Designing an antibody Fv against a bacterial coiled coil domain-containing protein

Our target is a bacterial coiled coil domain-containing protein, or possibly one domain of it: MKEELNKLVERLKTERDELKLRMHLASMEGKEEFSEAEKKWQQLKAKASEIADDAVETSEDLIAKTKIVGEELKETYKRISERLSQ

The starting Fv, numbered sequentially along each chain, is: VH: EVQLVESGGGLVQPGGSLRLSCVASGLTFSYYDMSWVRQAPGKGLEWVSAISDSGVFSYYSDSVKGRFTISRDSSMNTLYLQMDSLRVEDTAVYFCARLPFSYGSSSSLGVSYADYWGQGTLVTVSS VL: QSVVTQPPSVSAAPGQKVTISCSGGSFLGGRNVVSWYQQLPGTAPKLLIYDNNKRASGIPDRFSGSKSGTSATLDITGLQTGDEADYYCGTYDDINHRGVFGGGTKLTVL

Modelled complex:
Amino acid sequence: MKEELNKLVERLKTERDELKLRMHLASMEGKEEFSEAEKKWQQLKAKASEIADDAVETSEDLIAKTKIVGEELKETYKRISERLSQ
Amino acid sequence: EVQLVESGGGLVQPGGSLRLSCVASGLTFSYYDMSWVRQAPGKGLEWVSAISDSGVFSYYSDSVKGRFTISRDSSMNTLYLQMDSLRVEDTAVYFCARLPFSYGSSSSLGVSYADYWGQGTLVTVSS
Amino acid sequence: QSVVTQPPSVSAAPGQKVTISCSGGSFLGGRNVVSWYQQLPGTAPKLLIYDNNKRASGIPDRFSGSKSGTSATLDITGLQTGDEADYYCGTYDDINHRGVFGGGTKLTVL
């Protein structure tokens, strides 16, 4: 469970970095959408870090809820990437 | 429990090179942006460089740009600063610092402050 | 002008209050936030205040920060001899992707 979450975070980091490199090509609206996604990214990393470092009491429910946030961010990155291709 | 330990400082001639290391423990290193900050003897703090959690994005002060290279190795939990073409004015204690998460910051590295600092390593550039 | 300025020194007696200012023009304007650091003699800096006015973990409430316009302040009340240190404000210039520190203020407790 923790290992799966960490792998998701590492995958999202790669996708996020690729989008950030392409942001100079984005419209104002695309840049704003990416800026909102950055807030979710920081929240996800903070939660994943607390779980990984045993800084909070961790349950399988907490890990699963955190993975759901990660999957939502993955879909957001897909949308941003598709808009950049238009 | 978070510990940052710098090493690699020493005495070097102008024009020489050094590589500093900062070993991190008590944290999941790959989640954190990191920074180098220096302090010349009897002087204030000077921001030197920062690097993103992935290592893809790095930034430098104008005083070191083109001469210094920040890098990181997540498998070793280590931050590096390669210092080339050293000058006397580079003489300082070099601190490693962690940049925490920011939930509302518009910083391009996601943070605007450093929450944990190492004890520093001294670099002396002397002819 | 892009310089973040602090008074070079301040002093007060034990039990008193001091205010340390931080002025930075464009560096302190807009969405930029201010942090404050304490550096005791011979030690590494320690975070006191982040996001203008939030205390770092373990920092007593006699340390407080504020920001208004292009200026920020650190207030220290109930001064103790152990507060004798150098104090730095810091911010991040997100436009030019660089950190900036003030010149530092030496606090003497007399």
């Amino acid at each position: 469970m923790k290992e799966e979450l960490n792998k998701l975070v590492e995958r999202l980091k790669t996708e996020r970095d690729e989008l950030k490199l392409r942001m100079h090509l984005a419209s104002m609206e695309g840049k704003e959408e990416f800026s909102e996604a950055e807030k979710k990214w920081q929240q996800l990393k903070a939660k994943a870090s607390e779980i990984a470092d045993d800084a909070v009491e961790t349950s399988e429910d907490l890990i699963a809820k955190t993975k759901i946030v990660g999957e939502e961010l993955k879909e957001t990155y897909k949308r941003i990437s598709e808009r950049l291709s238009q | 429990e978070v510990q940052l330990v710098e090493s690699g400082g020493g005495l070097v001639q102008p024009g020489g090179s050094l590589r500093l290391s900062c070993v991190a423990s008590g944290l999941t290193f790959s989640y954190y942006d990191m920074s180098w900050v220096r302090q010349a003897p009897g002087k204030g703090l000077e921001w030197v460089s920062a690097i993103s959690d992935s290592g893809v994005f790095s930034y430098y002060s104008d005083s070191v740009k083109g001469r210094f290279t920040i890098s990181r190795d997540s498998s070793m939990n280590t931050l590096y600063l390669q210092m080339d073409s050293l000058r006397v004015e580079d003489t300082a204690v070099y601190f490693c610092a962690r940049l925490p998460f920011s939930y509302g910051s518009s910083s391009s590295l996601g943070v605007s402050y450093a929450d944990y600092w190492g004890q520093g390593t001294l670099v002396t550039v002397s002819s | 002008q892009s310089v973040v300025t602090q008074p070079p020194s301040v002093s007060a007696a034990p039990g008193q209050k001091v205010t340390i200012s931080c002025s930075g023009g464009s560096f302190l304007g807009g969405r930029n936030v201010v942090s404050w650091y304490q550096q005791l003699p011979g030690t590494a800096p320690k975070l006191l205040i982040y996001d203008n006015n939030k205390r770092a973990s373990g920092i007593p409430d006699r340390f407080s920060g504020s920001k208004s316009g292009t200026s920020a302040t650190l207030d220290i009340t109930g001064l103790q001899t152990g507060d004798e240190a150098d104090y730095y404000c810091g911010t991040y210039d997100d436009i030019n992707h660089r950190g900036v520190f003030g010149g530092g203020t030496k606090l003497t407790v007399l």

Every structure and every verdict on binding here comes from computation rather than experiment.

We begin with VH p.Tyr103Asp, in CDR-H3, which is predicted to strengthen binding. The tyrosine lies against target Gln43 and Ala46, whereas the aspartate only brushes Gln43. Lost packing does not explain a gain, though a negative charge may suit this lysine-rich helix. Asp103 joins the running best.

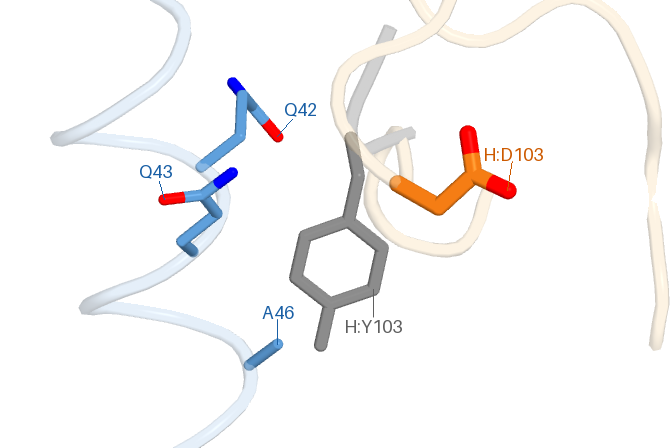
VH p.Tyr103Asp beside target Gln42, Gln43 and Ala46, with the old side chain gray, the new one orange and target residues blue. In every panel, a dashed line is a polar contact in that particular model; the text follows the consensus of the predictions, so the two can differ.

Round two, VH p.Thr28Asn + p.Tyr31Phe in CDR-H1, gives a much poorer predicted binder. Thr28 normally hydrogen-bonds to target Asp53. Tyr31 hydrogen-bonds to target Asn6 and, through backbone, Lys45, while resting against Val9, Ala48 and Ser49. The variant cannot be placed reliably, so we cannot apportion the loss.

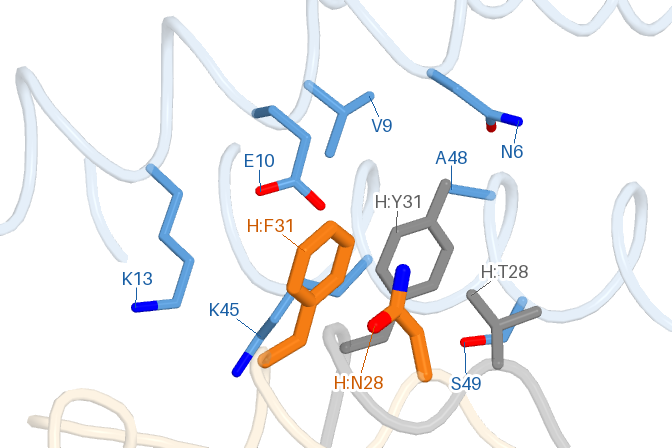
VH p.Thr28Asn + p.Tyr31Phe, with target Asn6, Val9, Lys45, Ala48 and Ser49.

Next, VH p.Thr28Arg underperforms in silico. Arginine forms a salt bridge with target Glu3, hydrogen-bonds to Asn6 and lies along Ala52, but gives up the bond to target Asp53. The new contacts apparently offer no advantage over threonine's short polar link.

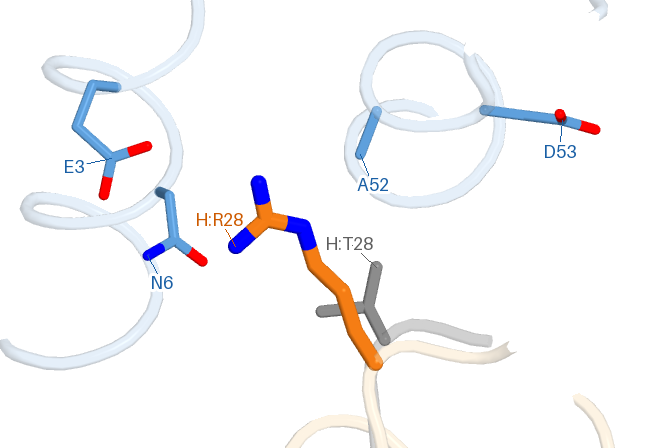
VH p.Thr28Arg among target Glu3, Asn6, Ala52 and Asp53.

In CDR-H2, VH p.Val56Pro is predicted to weaken binding sharply. Valine sits against target Asp17; with proline, no dependable complex emerges. Proline restricts the backbone and removes an amide hydrogen, which could distort the loop.

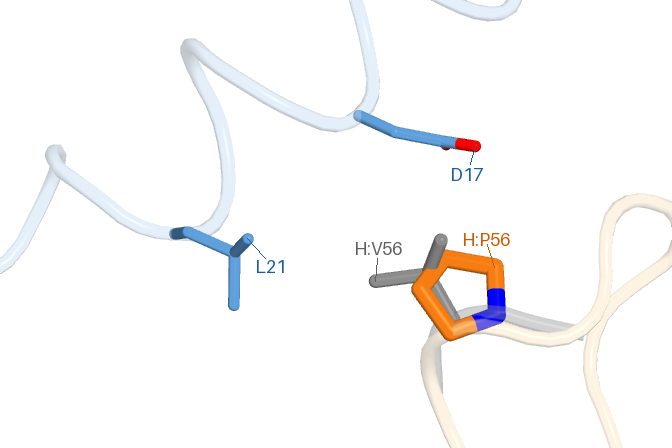
VH p.Val56Pro near target Asp17 and Leu21.

Round five, VH p.Asp53Gly + p.Phe57Tyr, is computed to be highly unfavorable. VH Asp53, though close to the like charge of target Asp17, leans on target Lys13 and forms a salt bridge with Lys45. Phe57 covers target Asp17, Lys20 and Leu21. Glycine cannot keep that bridge, but with both residues changed and the binding geometry uncertain, the cause stays open.

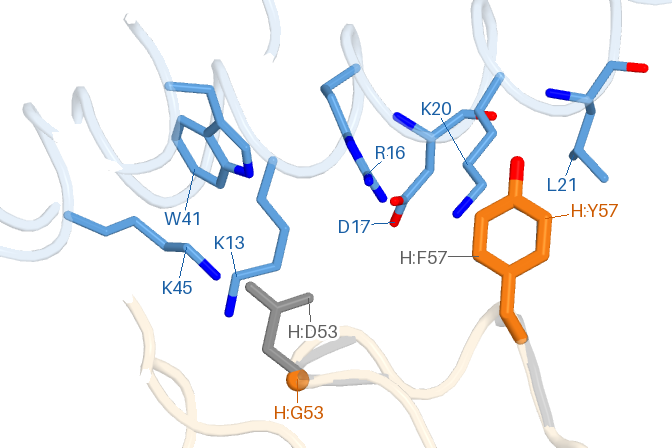
VH p.Asp53Gly + p.Phe57Tyr laid onto the earlier design's pose, with target Lys13, Asp17, Lys20, Leu21 and Lys45.

VH p.Phe57Leu + p.Leu109Val yields a poorer predicted binder. Leu57 keeps the phenylalanine's partners, and VH Ser52 and Asp53 gain hydrogen bonds to target Asp17 and Lys13, respectively. In CDR-H3, Leu109 rests on target Ser35, Glu38 and Lys39, while valine merely grazes Glu38. Both side chains shrink, so either could cost packing.

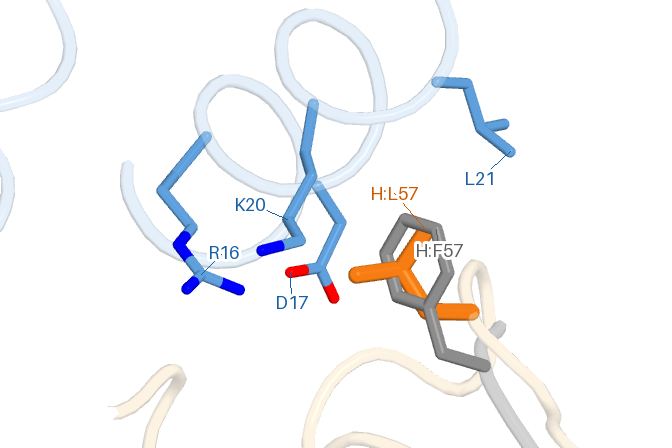
VH p.Phe57Leu beside target Arg16, Asp17, Lys20 and Leu21.

Round seven, VH p.Tyr31Thr + p.Leu109Arg, is predicted to be very harmful, and leaves no trustworthy arrangement to inspect. Threonine is probably too short to span target Asn6 to Ser49 as tyrosine does, and arginine puts a positive charge where leucine meets target Lys39. Either might be responsible.

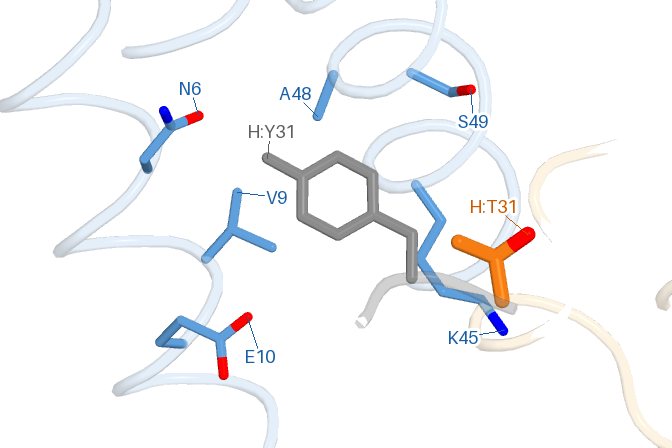
VH p.Tyr31Thr, with target Asn6, Val9, Lys45, Ala48 and Ser49.

Now VH p.Gly104Thr + VL p.Val33Asp outperforms the running best in silico. Gly104, in CDR-H3, has no lasting contact, and threonine only skims target Lys39. VL position 33, in CDR-L1, holds no stable contact before or after. Loop shape or overall charge may matter, but the contacts do not tell us, and neither substitution earns the credit alone. We carry both forward.

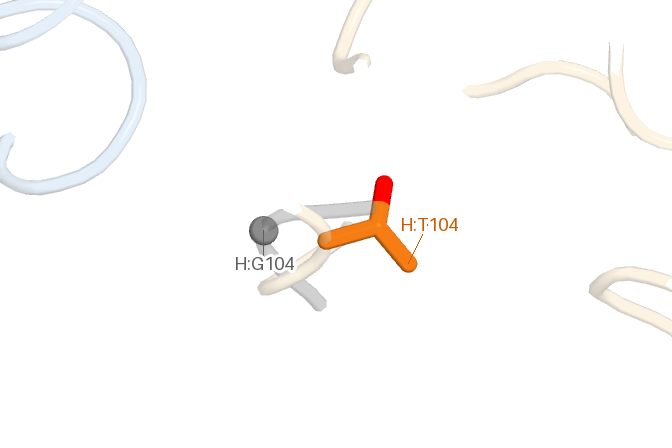
VH p.Gly104Thr, with no target residue close enough to draw.

VH p.Ser102Thr, also in CDR-H3, is computed to be unfavorable. Both residues make only glancing contact with target Gln42, so the contacts leave this unexplained. Perhaps a branched side chain fits the loop less comfortably.

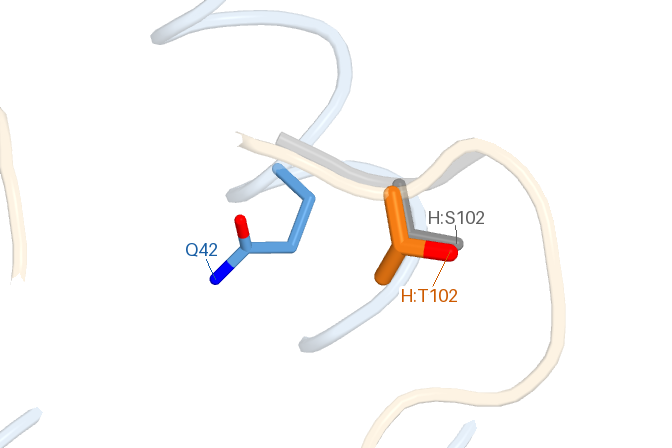
VH p.Ser102Thr next to target Gln42.

Round ten takes VH p.Phe57Tyr alone, and it is predicted to weaken binding greatly. The ring still covers target Asp17, Lys20 and Leu21, and tyrosine even adds hydrogen bonds to the backbone of Asp17 and Leu21. Accommodating a hydroxyl against a helix may cost more than those bonds return. This substitution could also have contributed to the loss in round five.

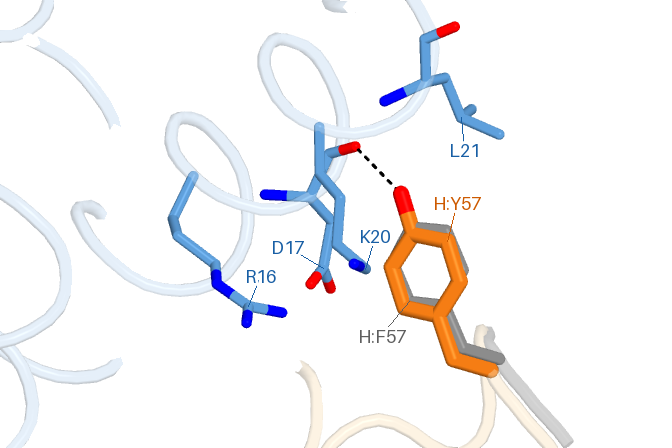
VH p.Phe57Tyr against target Asp17, Lys20 and Leu21.

On its own, VH p.Thr28Asn is predicted to be harmful. Threonine's side-chain and backbone hydrogen bonds to target Asp53 give way to a faint touch on Ala52, and VH Ser30 loses its bond to target Glu10. VH Ser106 and Ser108 pick up bonds to target Ser35 and Arg16, respectively, seemingly without making up the difference.

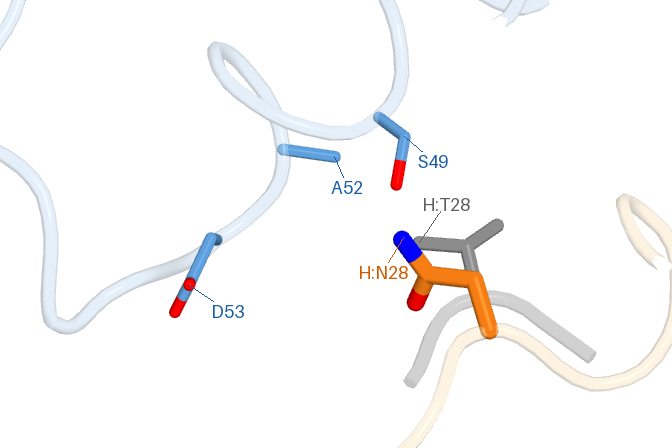
VH p.Thr28Asn near target Ser49, Ala52 and Asp53.

VH p.Phe57Leu, now unaccompanied, makes a far poorer predicted binder. Leucine again meets target Asp17, Lys20 and Leu21, and the extra hydrogen bonds from VH Ser52 and Asp53 reappear. Taken with tyrosine, this suggests that the patch prefers a broad, flat and wholly nonpolar ring.

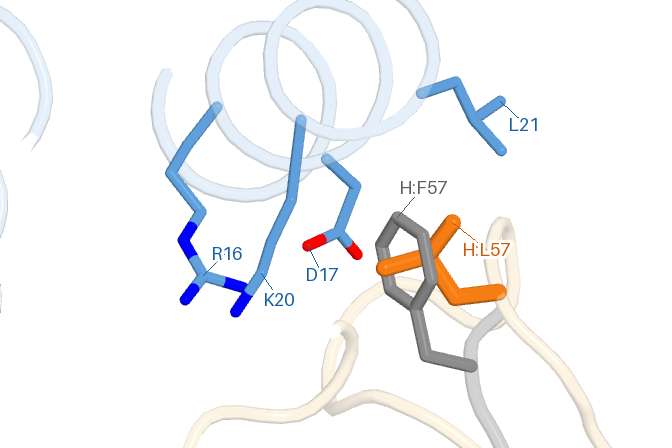
VH p.Phe57Leu over target Asp17, Lys20 and Leu21.

In round thirteen, VH p.Gly110Arg underperforms badly in silico. Neither residue at this CDR-H3 position engages the target consistently, so direct contacts offer no explanation. The loop may need glycine's small size or flexibility.

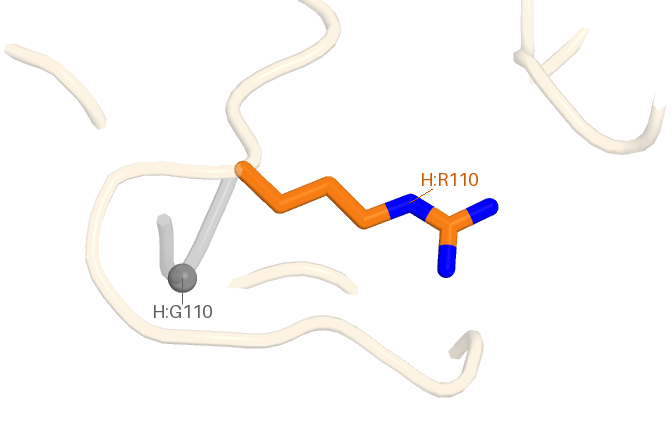
VH p.Gly110Arg, with the old binder laid onto the new pose and no target residue near enough to draw.

VH p.Pro100Gly, near the start of CDR-H3, is predicted to be helpful. Proline has no persistent contact, and glycine just reaches target Gln42. Nearby, VH Asp103 settles against target Gln43, while VH Phe101 loses its packing on Ser49. A freer backbone plausibly lets the loop reseat itself. Gly100 enters the running best.

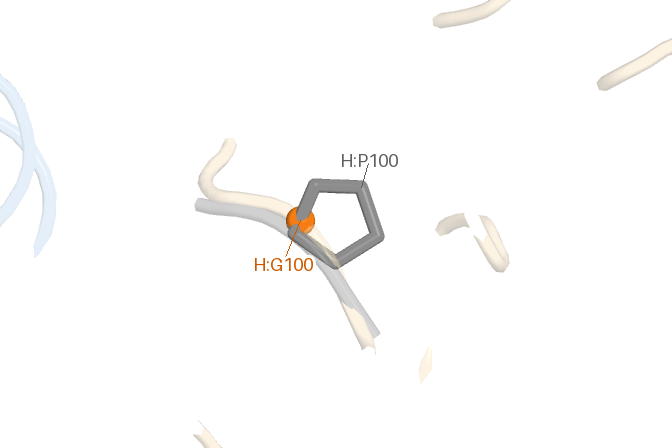
VH p.Pro100Gly, with no target residue within drawing range.

Then VH p.Phe101Tyr + p.Leu109Tyr is computed to be strongly unfavorable. Tyr101 keeps the phenylalanine's seat on target Lys45 and Ala46. Position 109, by now only brushing target Arg16, shifts to light contact with Phe34 and Glu38. VH Tyr31 gains target Ala52 and VH Tyr32 bonds to target Asp53, but Tyr31 loses its backbone bond to Lys45, and VH Asp103 leaves Gln43. The interface seems to shift, and we cannot say which tyrosine drives it.

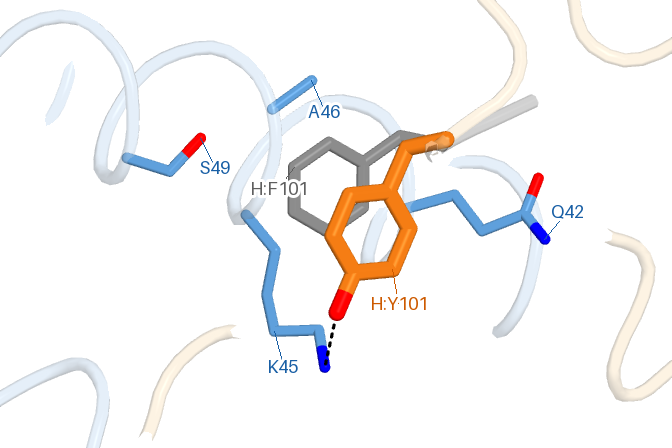
VH p.Phe101Tyr, with target Gln42, Lys45, Ala46 and Ser49.

Round sixteen revisits VH p.Thr28Arg, which on this running best is predicted to be harmless but no improvement. Arginine again trades bonding to target Asp53 for a hydrogen bond to Asn6 and packing on Asn6 and Ala52, this time without the Glu3 salt bridge. The cost of that trade appears to depend on the rest of the design. We keep threonine.

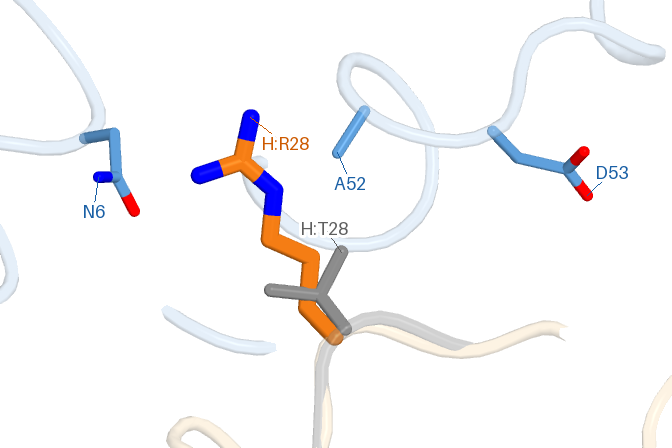
VH p.Thr28Arg among target Asn6, Ala52 and Asp53.

The best design overall carries VH p.Pro100Gly + p.Tyr103Asp + p.Gly104Thr and VL p.Val33Asp. It is a far better predicted binder than the start, with a confidently modelled interface, and its sequence is: VH: EVQLVESGGGLVQPGGSLRLSCVASGLTFSYYDMSWVRQAPGKGLEWVSAISDSGVFSYYSDSVKGRFTISRDSSMNTLYLQMDSLRVEDTAVYFCARLGFSDTSSSSLGVSYADYWGQGTLVTVSS VL: QSVVTQPPSVSAAPGQKVTISCSGGSFLGGRNDVSWYQQLPGTAPKLLIYDNNKRASGIPDRFSGSKSGTSATLDITGLQTGDEADYYCGTYDDINHRGVFGGGTKLTVL

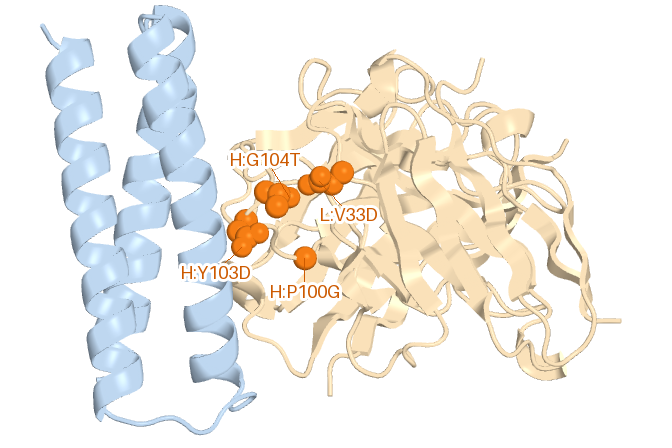
The whole final complex, with the target pale blue, the binder pale orange and side chains that differ from the start as orange spheres.

So what does this target want? The predictions favor a binder that grips its helices through VH. In CDR-H1, they favor small hydroxyl side chains, Thr28 for target Asp53 and Ser30 for target Glu10 and Lys13, plus Tyr31 reaching from target Asn6 to Ser49. In CDR-H2, the favored design has an acidic Asp53 for target Lys45, a small polar Ser54 and a compact Val56 at target Asp17, and above all Phe57 on target Asp17, Lys20 and Leu21. In CDR-H3, it keeps the nonpolar ring of Phe101 on target Lys45 and Ala46, with a flexible Gly100 and an acidic Asp103 near target Gln43. The evidence for VH Tyr31, Asp53 and Phe101 comes from contacts and paired substitutions only, while VH Ser30 and Ser54 go untested.

The predictions argue against tyrosine or leucine at VH 57, proline at 56, asparagine at 28, threonine at 102 and arginine at 110. They favor preserving the CDR-H1 and CDR-H2 contacts and tuning the edges of the interface, since extra hydrogen bonds alone do not reliably improve predicted binding.